# Side-chain variation in a minibinder against a Crp-like helix-turn-helix domain protein

A methionine, set among nonpolar side chains on a helix, marked the site examined on a Crp-like helix-turn-helix domain protein from Pseudomonadota. Variants of a 94-residue minibinder were compared at this site, each against the best design so far, termed the template. All structures and binding effects were computed rather than measured.

Target sequence: MPVTLPVAFAHPNQHIEALAAQGVQRRYRRGTLLIQEGETGDTLYIVLQGRLRAFLSDNNGRELTLGLYGPLEYVGEMSLDGGPRSANVEAAEPSICAVVTRATLLAYIAEHPEFALELMARLIRRARLATESARSVALIDVYGRLVRLLNSMAQMPNEQGERALKERLTHQQMAQHLACSREMVSRLLKDLETGGYIAVRERWIWLLKNLPARW

Starting binder: GNWSIDFKKANPADFVLLMIRAVRHFLDFLKTGDKKKIVRDVLDAVRDVAKKNGVTFDEKKFVRSLRKAVDNDDAEKVLDAIFEALGFENEDDQ

Predicted complex (target, then binder):
């Protein structure tokens, strides 16, 4: 009988939890690089606590964040085919991971065909996101990406209709999200502040009114 | 969409690894723009896995689908073409 991908998983984390139990737990302080792009490696990292950040670097040391991964999410599967690591991965905060070898993962997949289908569905979703990211870079200028980032971080408006961002990102960290220079971020934010669209209050960015669609 | 396949004679791990290789080749293609290379590399990978697992597929149809997906920068369609070539059934197409 064919094995089909379930419409909804009855126990969505059971396989990841089982794999984590077969792994070795390791602790990582903030900023530790778990995976370096281009190196070989045969381990999967399952987050048990904390958060990991996957990212790319260019020759100038500029970074592009590809994703953030919290508890029961995992990274490192893209090199299990024997190819080099496709991205850097660091601990975005103090983290605990279960480190699972390639051999353990492949043995588990062979015994659990339904998990293989789940992994393939996850790979389809990643491919779709990669396509969308590539199209976003080609179709949306740096300003448009900044607007999307700021709106995604904006909290509920106060009584004056103003929205504080939920995090204090440095201009360098924003540049990493936007795949542009820190200087470009600083220039755009200054322009928005001069236009009365944002304010910086005690190092927090506040959205004072809706950001213009174009600059 | 929903996909199904009979794994009685095939190793599911080989198919997961193939999908990983395909995604990695697509990411490389996004950097290089080299359409001929991704088509060749993905076809070679599918051939290897198909042979190892006793699966045959229509190479001409597969290459046609793959080229169309690559021309549209559509990673999901690259993976869909692989699924179809290897005998996965897409129940959304019923």
């Amino acid at each position: 009988m064919p094995v089909t991908l379930p419409v909804a998983f009855a126990h969505p984390n059971q396989h990841i939890e089982a794999l984590a139990a077969q792994g070795v737990q390791r602790r990582y302080r903030r900023g530790t690089l778990l995976i370096q792009e281009g190196e070989t490696g045969d381990t999967l990292y399952i987050v048990l606590q904390g958060r990991l950040r996957a990212f790319l670097s260019d020759n100038n040391g500029r970074e592009l964040t590809l994703g953030l991964y919290g508890p029961l999410e995992y990274v490192g599967e893209m090199s299990l085919d024997g190819g080099p690591r496709s991205a850097n991965v660091e601990a975005a905060e103090p983290s605990i991971c279960a480190v699972v070898t390639r051999a353990t993962l492949l043995a588990y997949i062979a015994e659990h065909p339904e998990f293989a289908l789940e992994l393939m569905a996850r790979l389809i979703r990643r491919a779709r996101l990669a396509t969308e990211s590539a199209r976003s870079v080609a179709l949306i200028d740096v300003y448009g990406r900044l607007v999307r980032l700021l709106n995604s971080m904006a909290q509920m408006p106060n009584e004056q209709g103003e929205r504080a961002l939920k995090e204090r990102l440095t201009h360098q960290q924003m540049a990493q999200h936007l795949a542009c220079s820190r200087e470009m971020v600083s220039r755009l934010l200054k322009d928005l502040e001069t236009g009365g669209y944002i304010a910086v209050r005690e190092r927090w960015i506040w959205l004072l009114k809706n950001l213009p669609a174009r600059w | 969409g929903n996909w199904s396949i009979d794994f009685k004679k095939a190793n599911p791990a080989d198919f997961v690894l193939l999908m990983i290789r395909a995604v990695r080749h697509f990411l490389d293609f996004l950097k290089t723009g080299d359409k001929k290379k991704i088509v060749r590399d993905v076809l070679d990978a599918v051939r290897d896995v198909a042979k190892k697992n006793g699966v045959t597929f229509d190479e001409k149809k597969f290459v046609r689908s793959l080229r169309k997906a690559v021309d549209n920068d559509d990673a999901e369609k690259v993976l869909d073409a692989i699924f179809e070539a290897l005998g996965f059934e897409n129940e959304d197409d019923q």

In the starting model, this methionine, target Met120, was surrounded by binder Phe15, Met19, Phe83 and Phe88. Binder helix 1 also covered target Met78 and Leu123, and its Arg24 formed a salt bridge with target Asp81. Binder helix 4 lay along target Ile124, Ala127 and Thr131. Below, residues belong to the binder unless assigned to the target.

## 1. Arg21→Lys

With Arg21→Lys in the sequence, predicted affinity was essentially unchanged. The arginine, on helix 1, had rested against target Asp81, which the lysine only grazed. The positive charge was conserved, and close contact here appeared to matter little. The template was kept.

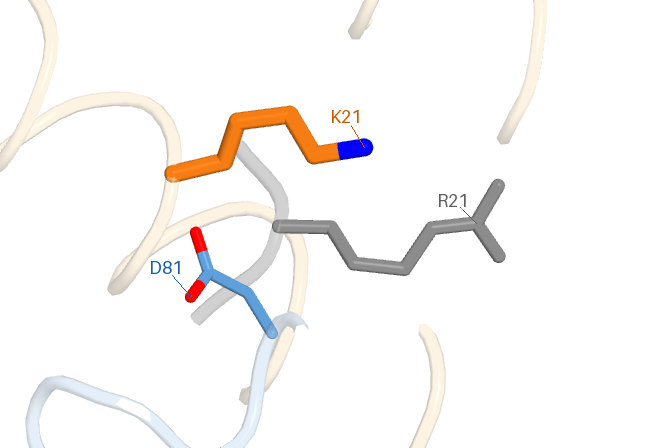
Arg21→Lys beside target Asp81, with the old side chain in gray, the new one in orange and the target in blue. Only one of the repeated predictions is pictured each time, with dashes for its possible hydrogen bonds; the text counts only contacts that most of the models share.

## 2. Met19→Tyr and Ala75→Thr

Met19→Tyr and Ala75→Thr together seemed inconsequential for modelled binding and were not adopted. On helix 1, Tyr19 preserved the contact with target Met120 and also reached Ile124. On helix 4, Thr75 still touched target Ala127 and hydrogen-bonded to Thr131. Phe7 and Phe83 lost some packing, possibly offsetting the tyrosine's added contact.

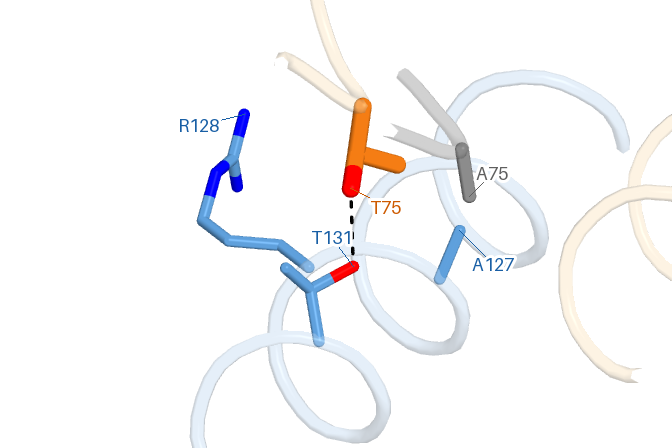
Ala75→Thr with target Ala127, Arg128 and Thr131.

## 3. Asn11→Ile

Relative to the template, Asn11→Ile was predicted to give an equivalent binder. This loop asparagine had only brushed target Ala110, and the isoleucine found no lasting partner, so its nonpolar surface presumably went unused. Asn11 was retained.

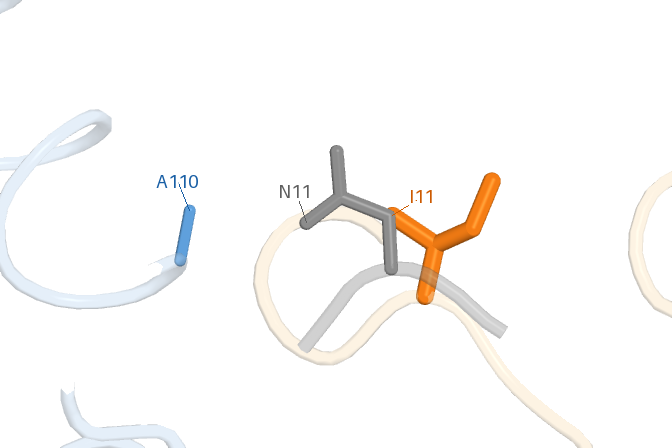
Asn11→Ile near target Ala110.

## 4. Ser4→Ile

The Ser4→Ile variant was computed to bind about as tightly as the template, which remained in place. Ser4, in the N-terminal loop, had lain against target Thr4, whereas isoleucine made no persistent contact. The serine's contact therefore appeared dispensable.

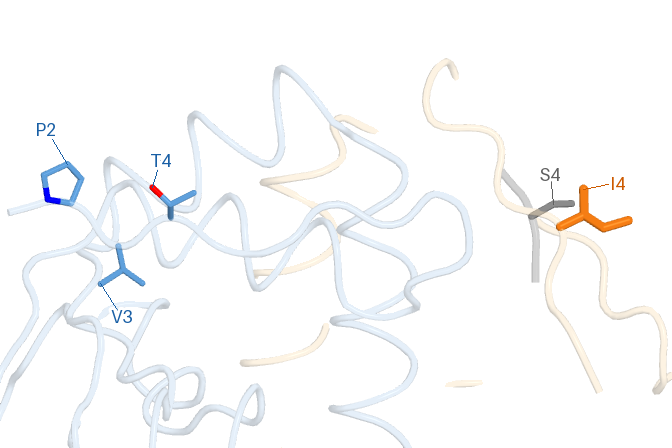
Ser4→Ile with target Pro2, Val3 and Thr4.

## 5. Ser4→Ile and Ile5→Val

Once Ser4→Ile and Ile5→Val were both present, expected affinity stayed about the same. Ile4 again lacked a partner, while position 5 exchanged a glancing contact with target Val3 for packing against Met120. Phe7 also reached that methionine, but Phe83 left it and Asn72 lost its backbone hydrogen bond to target Arg135. Contacts seemed merely redistributed, and neither mutation was kept.

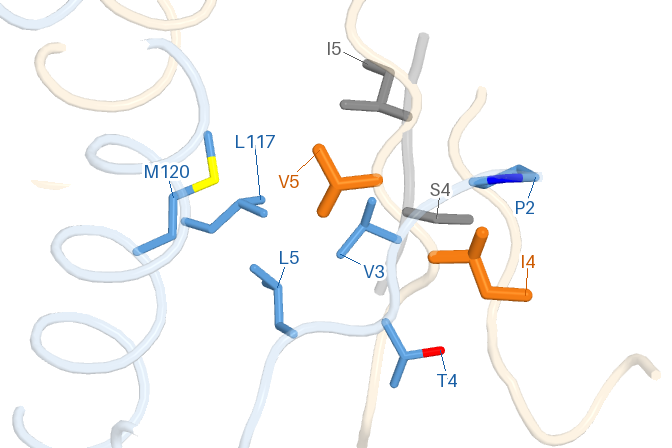
Ile5→Val and Ser4→Ile with target Pro2 to Leu5, Leu117 and Met120.

## 6. Val16→Phe and Glu76→Phe

Placed in the template, Val16→Phe and Glu76→Phe appeared neutral for predicted binding and were set aside. On helix 1, Phe16 stayed against target Ile109 and Leu119 and traded Ala116 for Leu105. On helix 4, Phe76 kept target Ile124 and added Arg128, while the Asn72 hydrogen bond was lost. The site apparently accommodated both rings without net benefit.

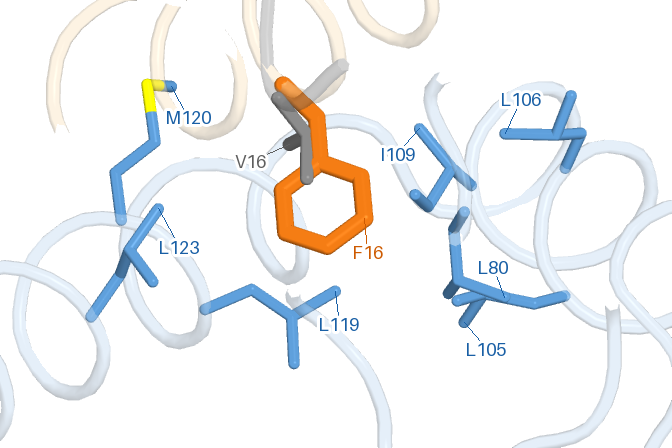
Val16→Phe among target residues including Leu105, Ile109 and Leu119.

## 7. Pro12→Ile and Arg24→His

Pro12→Ile with Arg24→His made a poorer predicted binder than the template, and both were discarded. In helix 1, Pro12 had touched target Pro113, and Arg24 had paired with target Asp81 while lying against Gly83. The variant could not be placed reliably, so its contacts were unknown. Histidine, shorter and mostly uncharged, would plausibly forfeit the salt bridge, but loss of the rigid proline could also have been responsible.

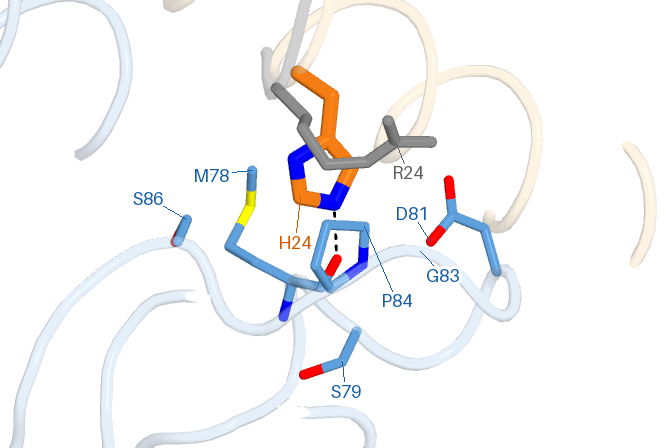
Arg24→His with nearby target residues, including Met78, Asp81 and Gly83.

## 8. Ser4→Phe

For Ser4→Phe, the calculation indicated binding on par with the template. Like isoleucine, phenylalanine gave up the loop's contact with target Thr4 and formed no stable replacement. Elsewhere, Leu30 reached target Ala130 and Glu76 formed a salt bridge with target Arg128, without evident advantage. Ser4 stayed.

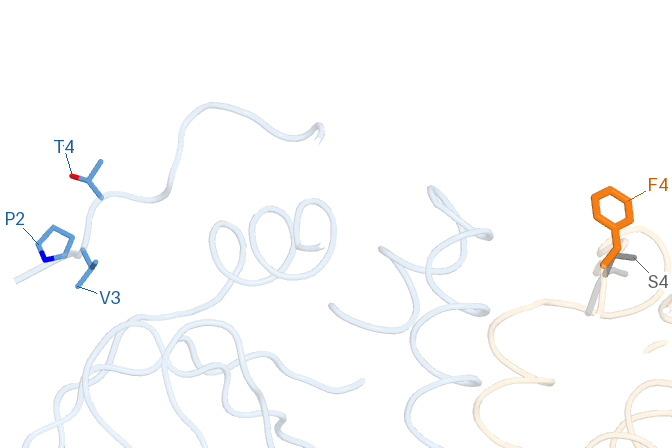
Ser4→Phe with target Pro2, Val3 and Thr4.

## 9. Ile5→Arg and Phe88→Leu

Introducing Ile5→Arg and Phe88→Leu left computed affinity much as it was, and the template stood. These loop positions had respectively skimmed target Val3 and packed against target Met120, but neither new residue engaged the target steadily. Phe88 thus seemed an expendable member of the cluster around the methionine.

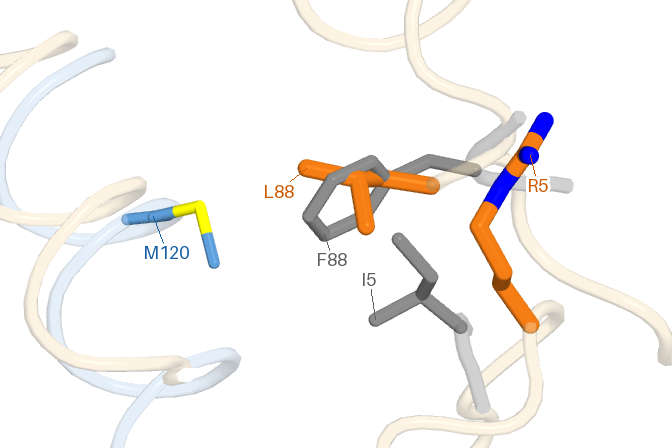
Ile5→Arg and Phe88→Leu with target Met120, the old binder superimposed on the new pose.

## 10. Gly1→Ser and Leu27→Glu

Gly1→Ser and Leu27→Glu together appeared favorable to modelled binding, and this variant became the template. Position 1 had no stable target contact before or after. On helix 1, Leu27 had scarcely reached target Ala130, whereas Glu27 packed against it and formed a salt bridge with target Arg126. Nearby, Val23, Arg24 and Leu30 gained packing, although Glu76 and Phe83 lost some. Placing a carboxylate opposite the target arginine was the likeliest explanation, but neither mutation was tested alone.

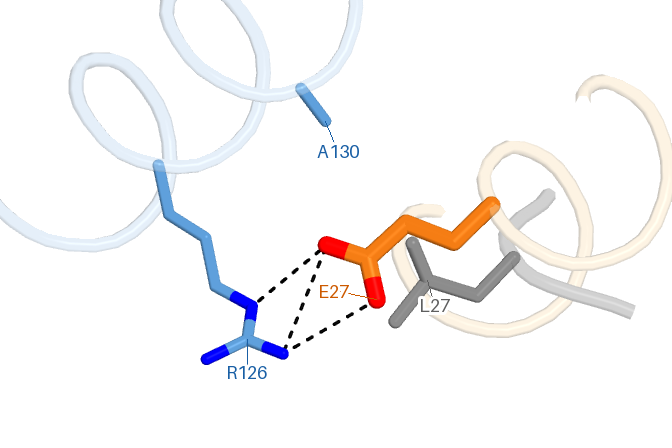
Leu27→Glu with target Arg126 and Ala130.

## 11. Glu76→Asn and Leu79→Pro

Compared with the new template, Glu76→Asn with Leu79→Pro yielded an equivalent binder in the prediction and was not carried forward. Asn76 reduced the template's salt bridge with target Arg128 to simple packing, and Pro79 maintained the leucine's contact with target Ile124. Proline usually destabilizes a helix, so its apparent tolerance within helix 4 warranted caution.

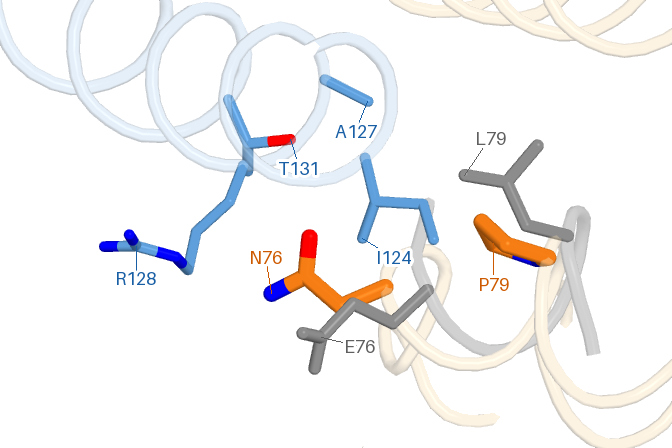
Glu76→Asn and Leu79→Pro with target Ile124, Ala127, Arg128 and Thr131.

## 12. Ala75→Gly

The Ala75→Gly variant was predicted to bind far more tightly than the template and replaced it. Alanine had rested against target Ala127. Glycine instead made a backbone hydrogen bond to target Thr131, an interaction seen in the starting model but not in the current template. Ile5 also gained contact with target Leu117, and Glu76 with target Ile124. Removing the methyl group may have let helix 4 settle more closely against the target helix, outweighing glycine's usual cost to helix stability.

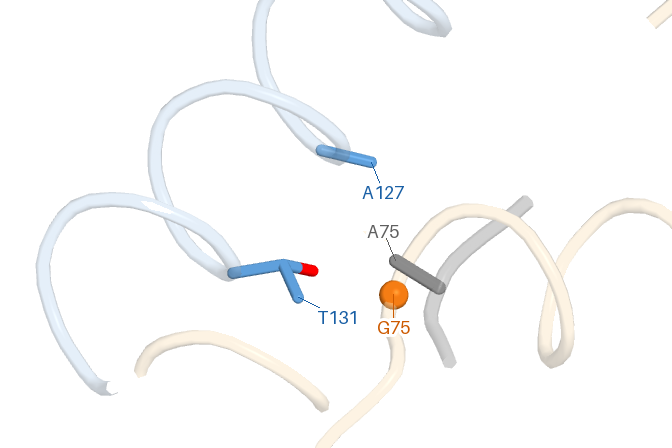
Ala75→Gly with target Ala127 and Thr131.

## 13. Arg21→Asn and Glu76→Trp

With Arg21→Asn and Glu76→Trp in place, predicted affinity fell, and the pair was rejected. Asn21 remained against target Asp81 and added a hydrogen bond, but removed a positive charge beside that acid. Trp76 kept target Ile124 yet lost Arg128, which both phenylalanine and asparagine had touched from this position. Either change could have contributed, although variant 11 suggested that losing the salt bridge was not a sufficient explanation.

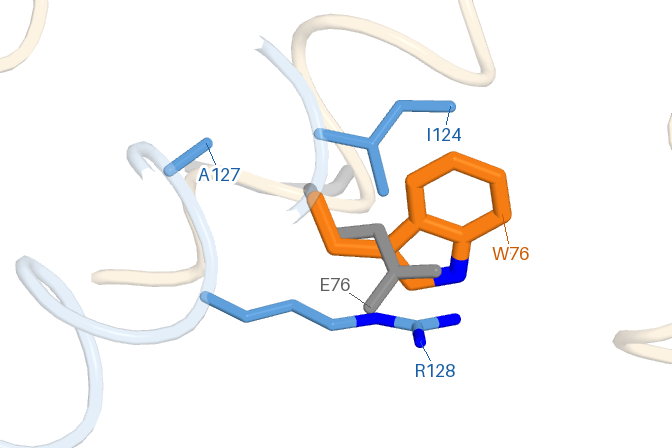
Glu76→Trp with target Ile124, Ala127 and Arg128.

## 14. Phe15→Leu and Glu91→Lys

The combination of Phe15→Leu and Glu91→Lys seemed to favor computed binding, and both entered the template. On helix 1, the smaller leucine preserved packing against target Met120. In the C-terminal loop, Glu91 had lacked a regular partner, whereas Lys91 hydrogen-bonded to target Thr4. The lysine may have helped secure the target's N-terminal segment, or the leucine may have fitted the methionine better; their contributions could not be separated.

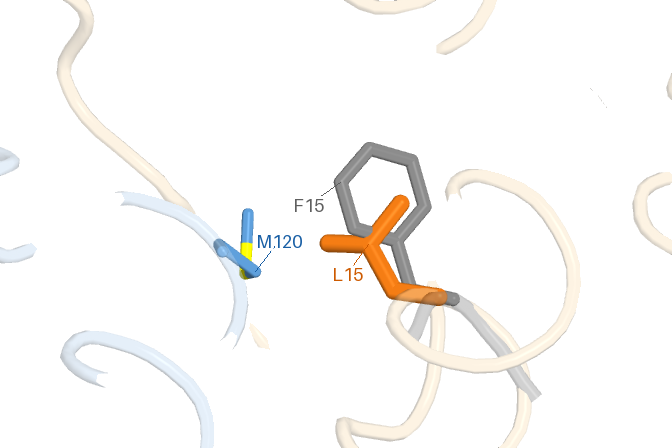
Phe15→Leu with target Met120.

## 15. Pro12→Tyr and Gly75→Tyr

Relative to the template, Pro12→Tyr and Gly75→Tyr produced a weaker predicted binder and were dropped. Tyr12 kept target Pro113 but exchanged Ile109 for Ala116. Tyr75 lost the backbone hydrogen bond to target Thr131 and only grazed that residue. The binder shifted, gaining some helical contacts while Ile5 parted from target Leu117 and Met120, and Phe7 from target Pro113. Crowding at position 75 was a plausible cause, though the proline replacement could not be excluded.

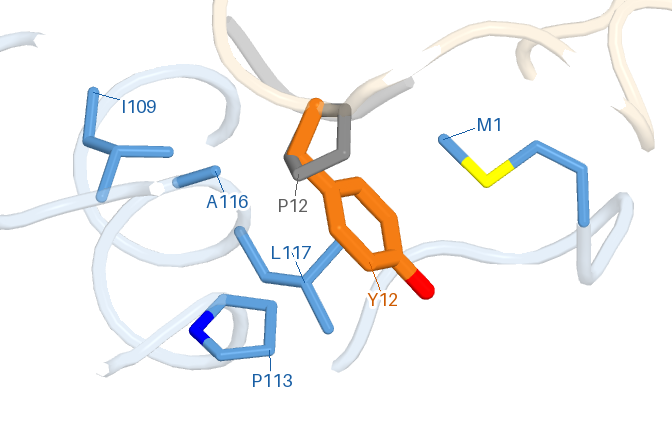
Pro12→Tyr with target Met1, Ile109, Pro113, Ala116 and Leu117.

## 16. Glu76→Asp

Modelled binding of the Glu76→Asp variant was comparable to that of the template. The shorter acid maintained the salt bridge with target Arg128 but no longer reached Ile124, suggesting that this packing contributed little. Glu76 was retained.

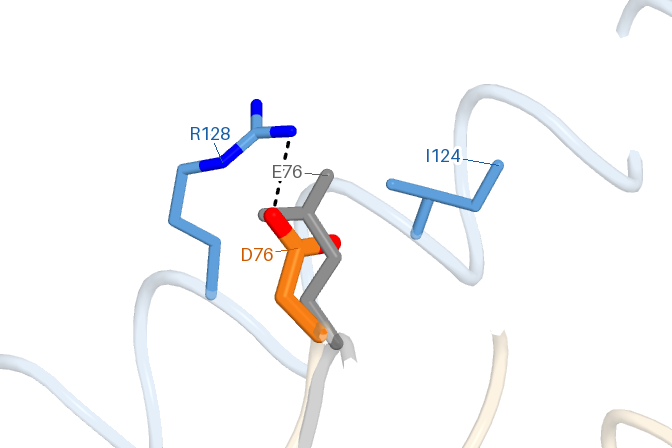
Glu76→Asp with target Ile124 and Arg128.

## 17. Ile5→Val

After Ile5→Val, expected affinity was effectively unaltered, and isoleucine was kept. In this template, Ile5 made a main-chain hydrogen bond with target Val3 and lay against target Leu5, Leu117 and Met120. Valine held only the Leu117 and Met120 contacts, which implied that the links to the target's N-terminal loop were not essential here.

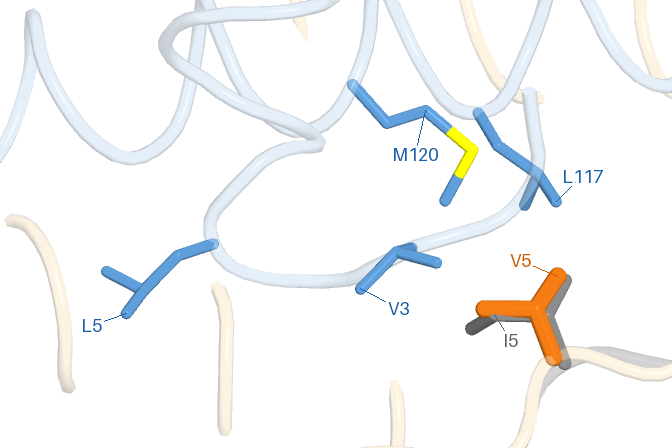
Ile5→Val with target Val3, Leu5, Leu117 and Met120.

## The resulting design and the preferences of the site

The best design overall was variant 14, which carried Gly1→Ser, Phe15→Leu, Leu27→Glu, Ala75→Gly and Glu91→Lys. It was predicted to bind far better than the starting binder, and its interface was modelled with confidence.

Final binder: SNWSIDFKKANPADLVLLMIRAVRHFEDFLKTGDKKKIVRDVLDAVRDVAKKNGVTFDEKKFVRSLRKAVDNDDGEKVLDAIFEALGFENKDDQ

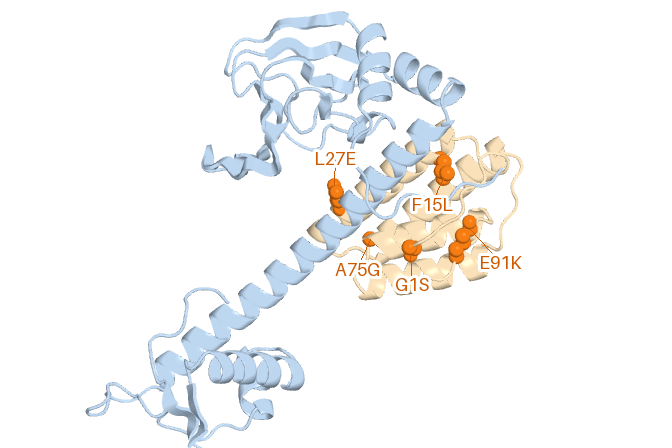
The final complex, with the target in pale blue, the binder in pale orange and side chains that differ from the start as orange spheres.

The predictions favored a nonpolar core bordered by complementary charges. Ile5, Leu15, Met19 and Phe83 enclosed target Met120, while Phe7, Val16, Leu17, Ile20 and Leu79 covered the neighboring hydrophobic surface. At the border, the preferred designs set a basic residue at position 24 against target Asp81 and an acidic one at position 27 against target Arg126. Lysine at position 91 offered a hydrogen bond to target Thr4. Support for these charged residues came only from paired mutations. The clearest individual preference was for glycine at position 75, where helix 4 met target Thr131.

Positions 4, 5, 11 and 88 were largely indifferent to the substitutions tried, and position 76 accepted several side chains that touched target Arg128. The predictions argued against replacing Pro12 together with either loss of Arg24 or a bulky residue at position 75, and against combining an uncharged residue at position 21 with tryptophan at position 76.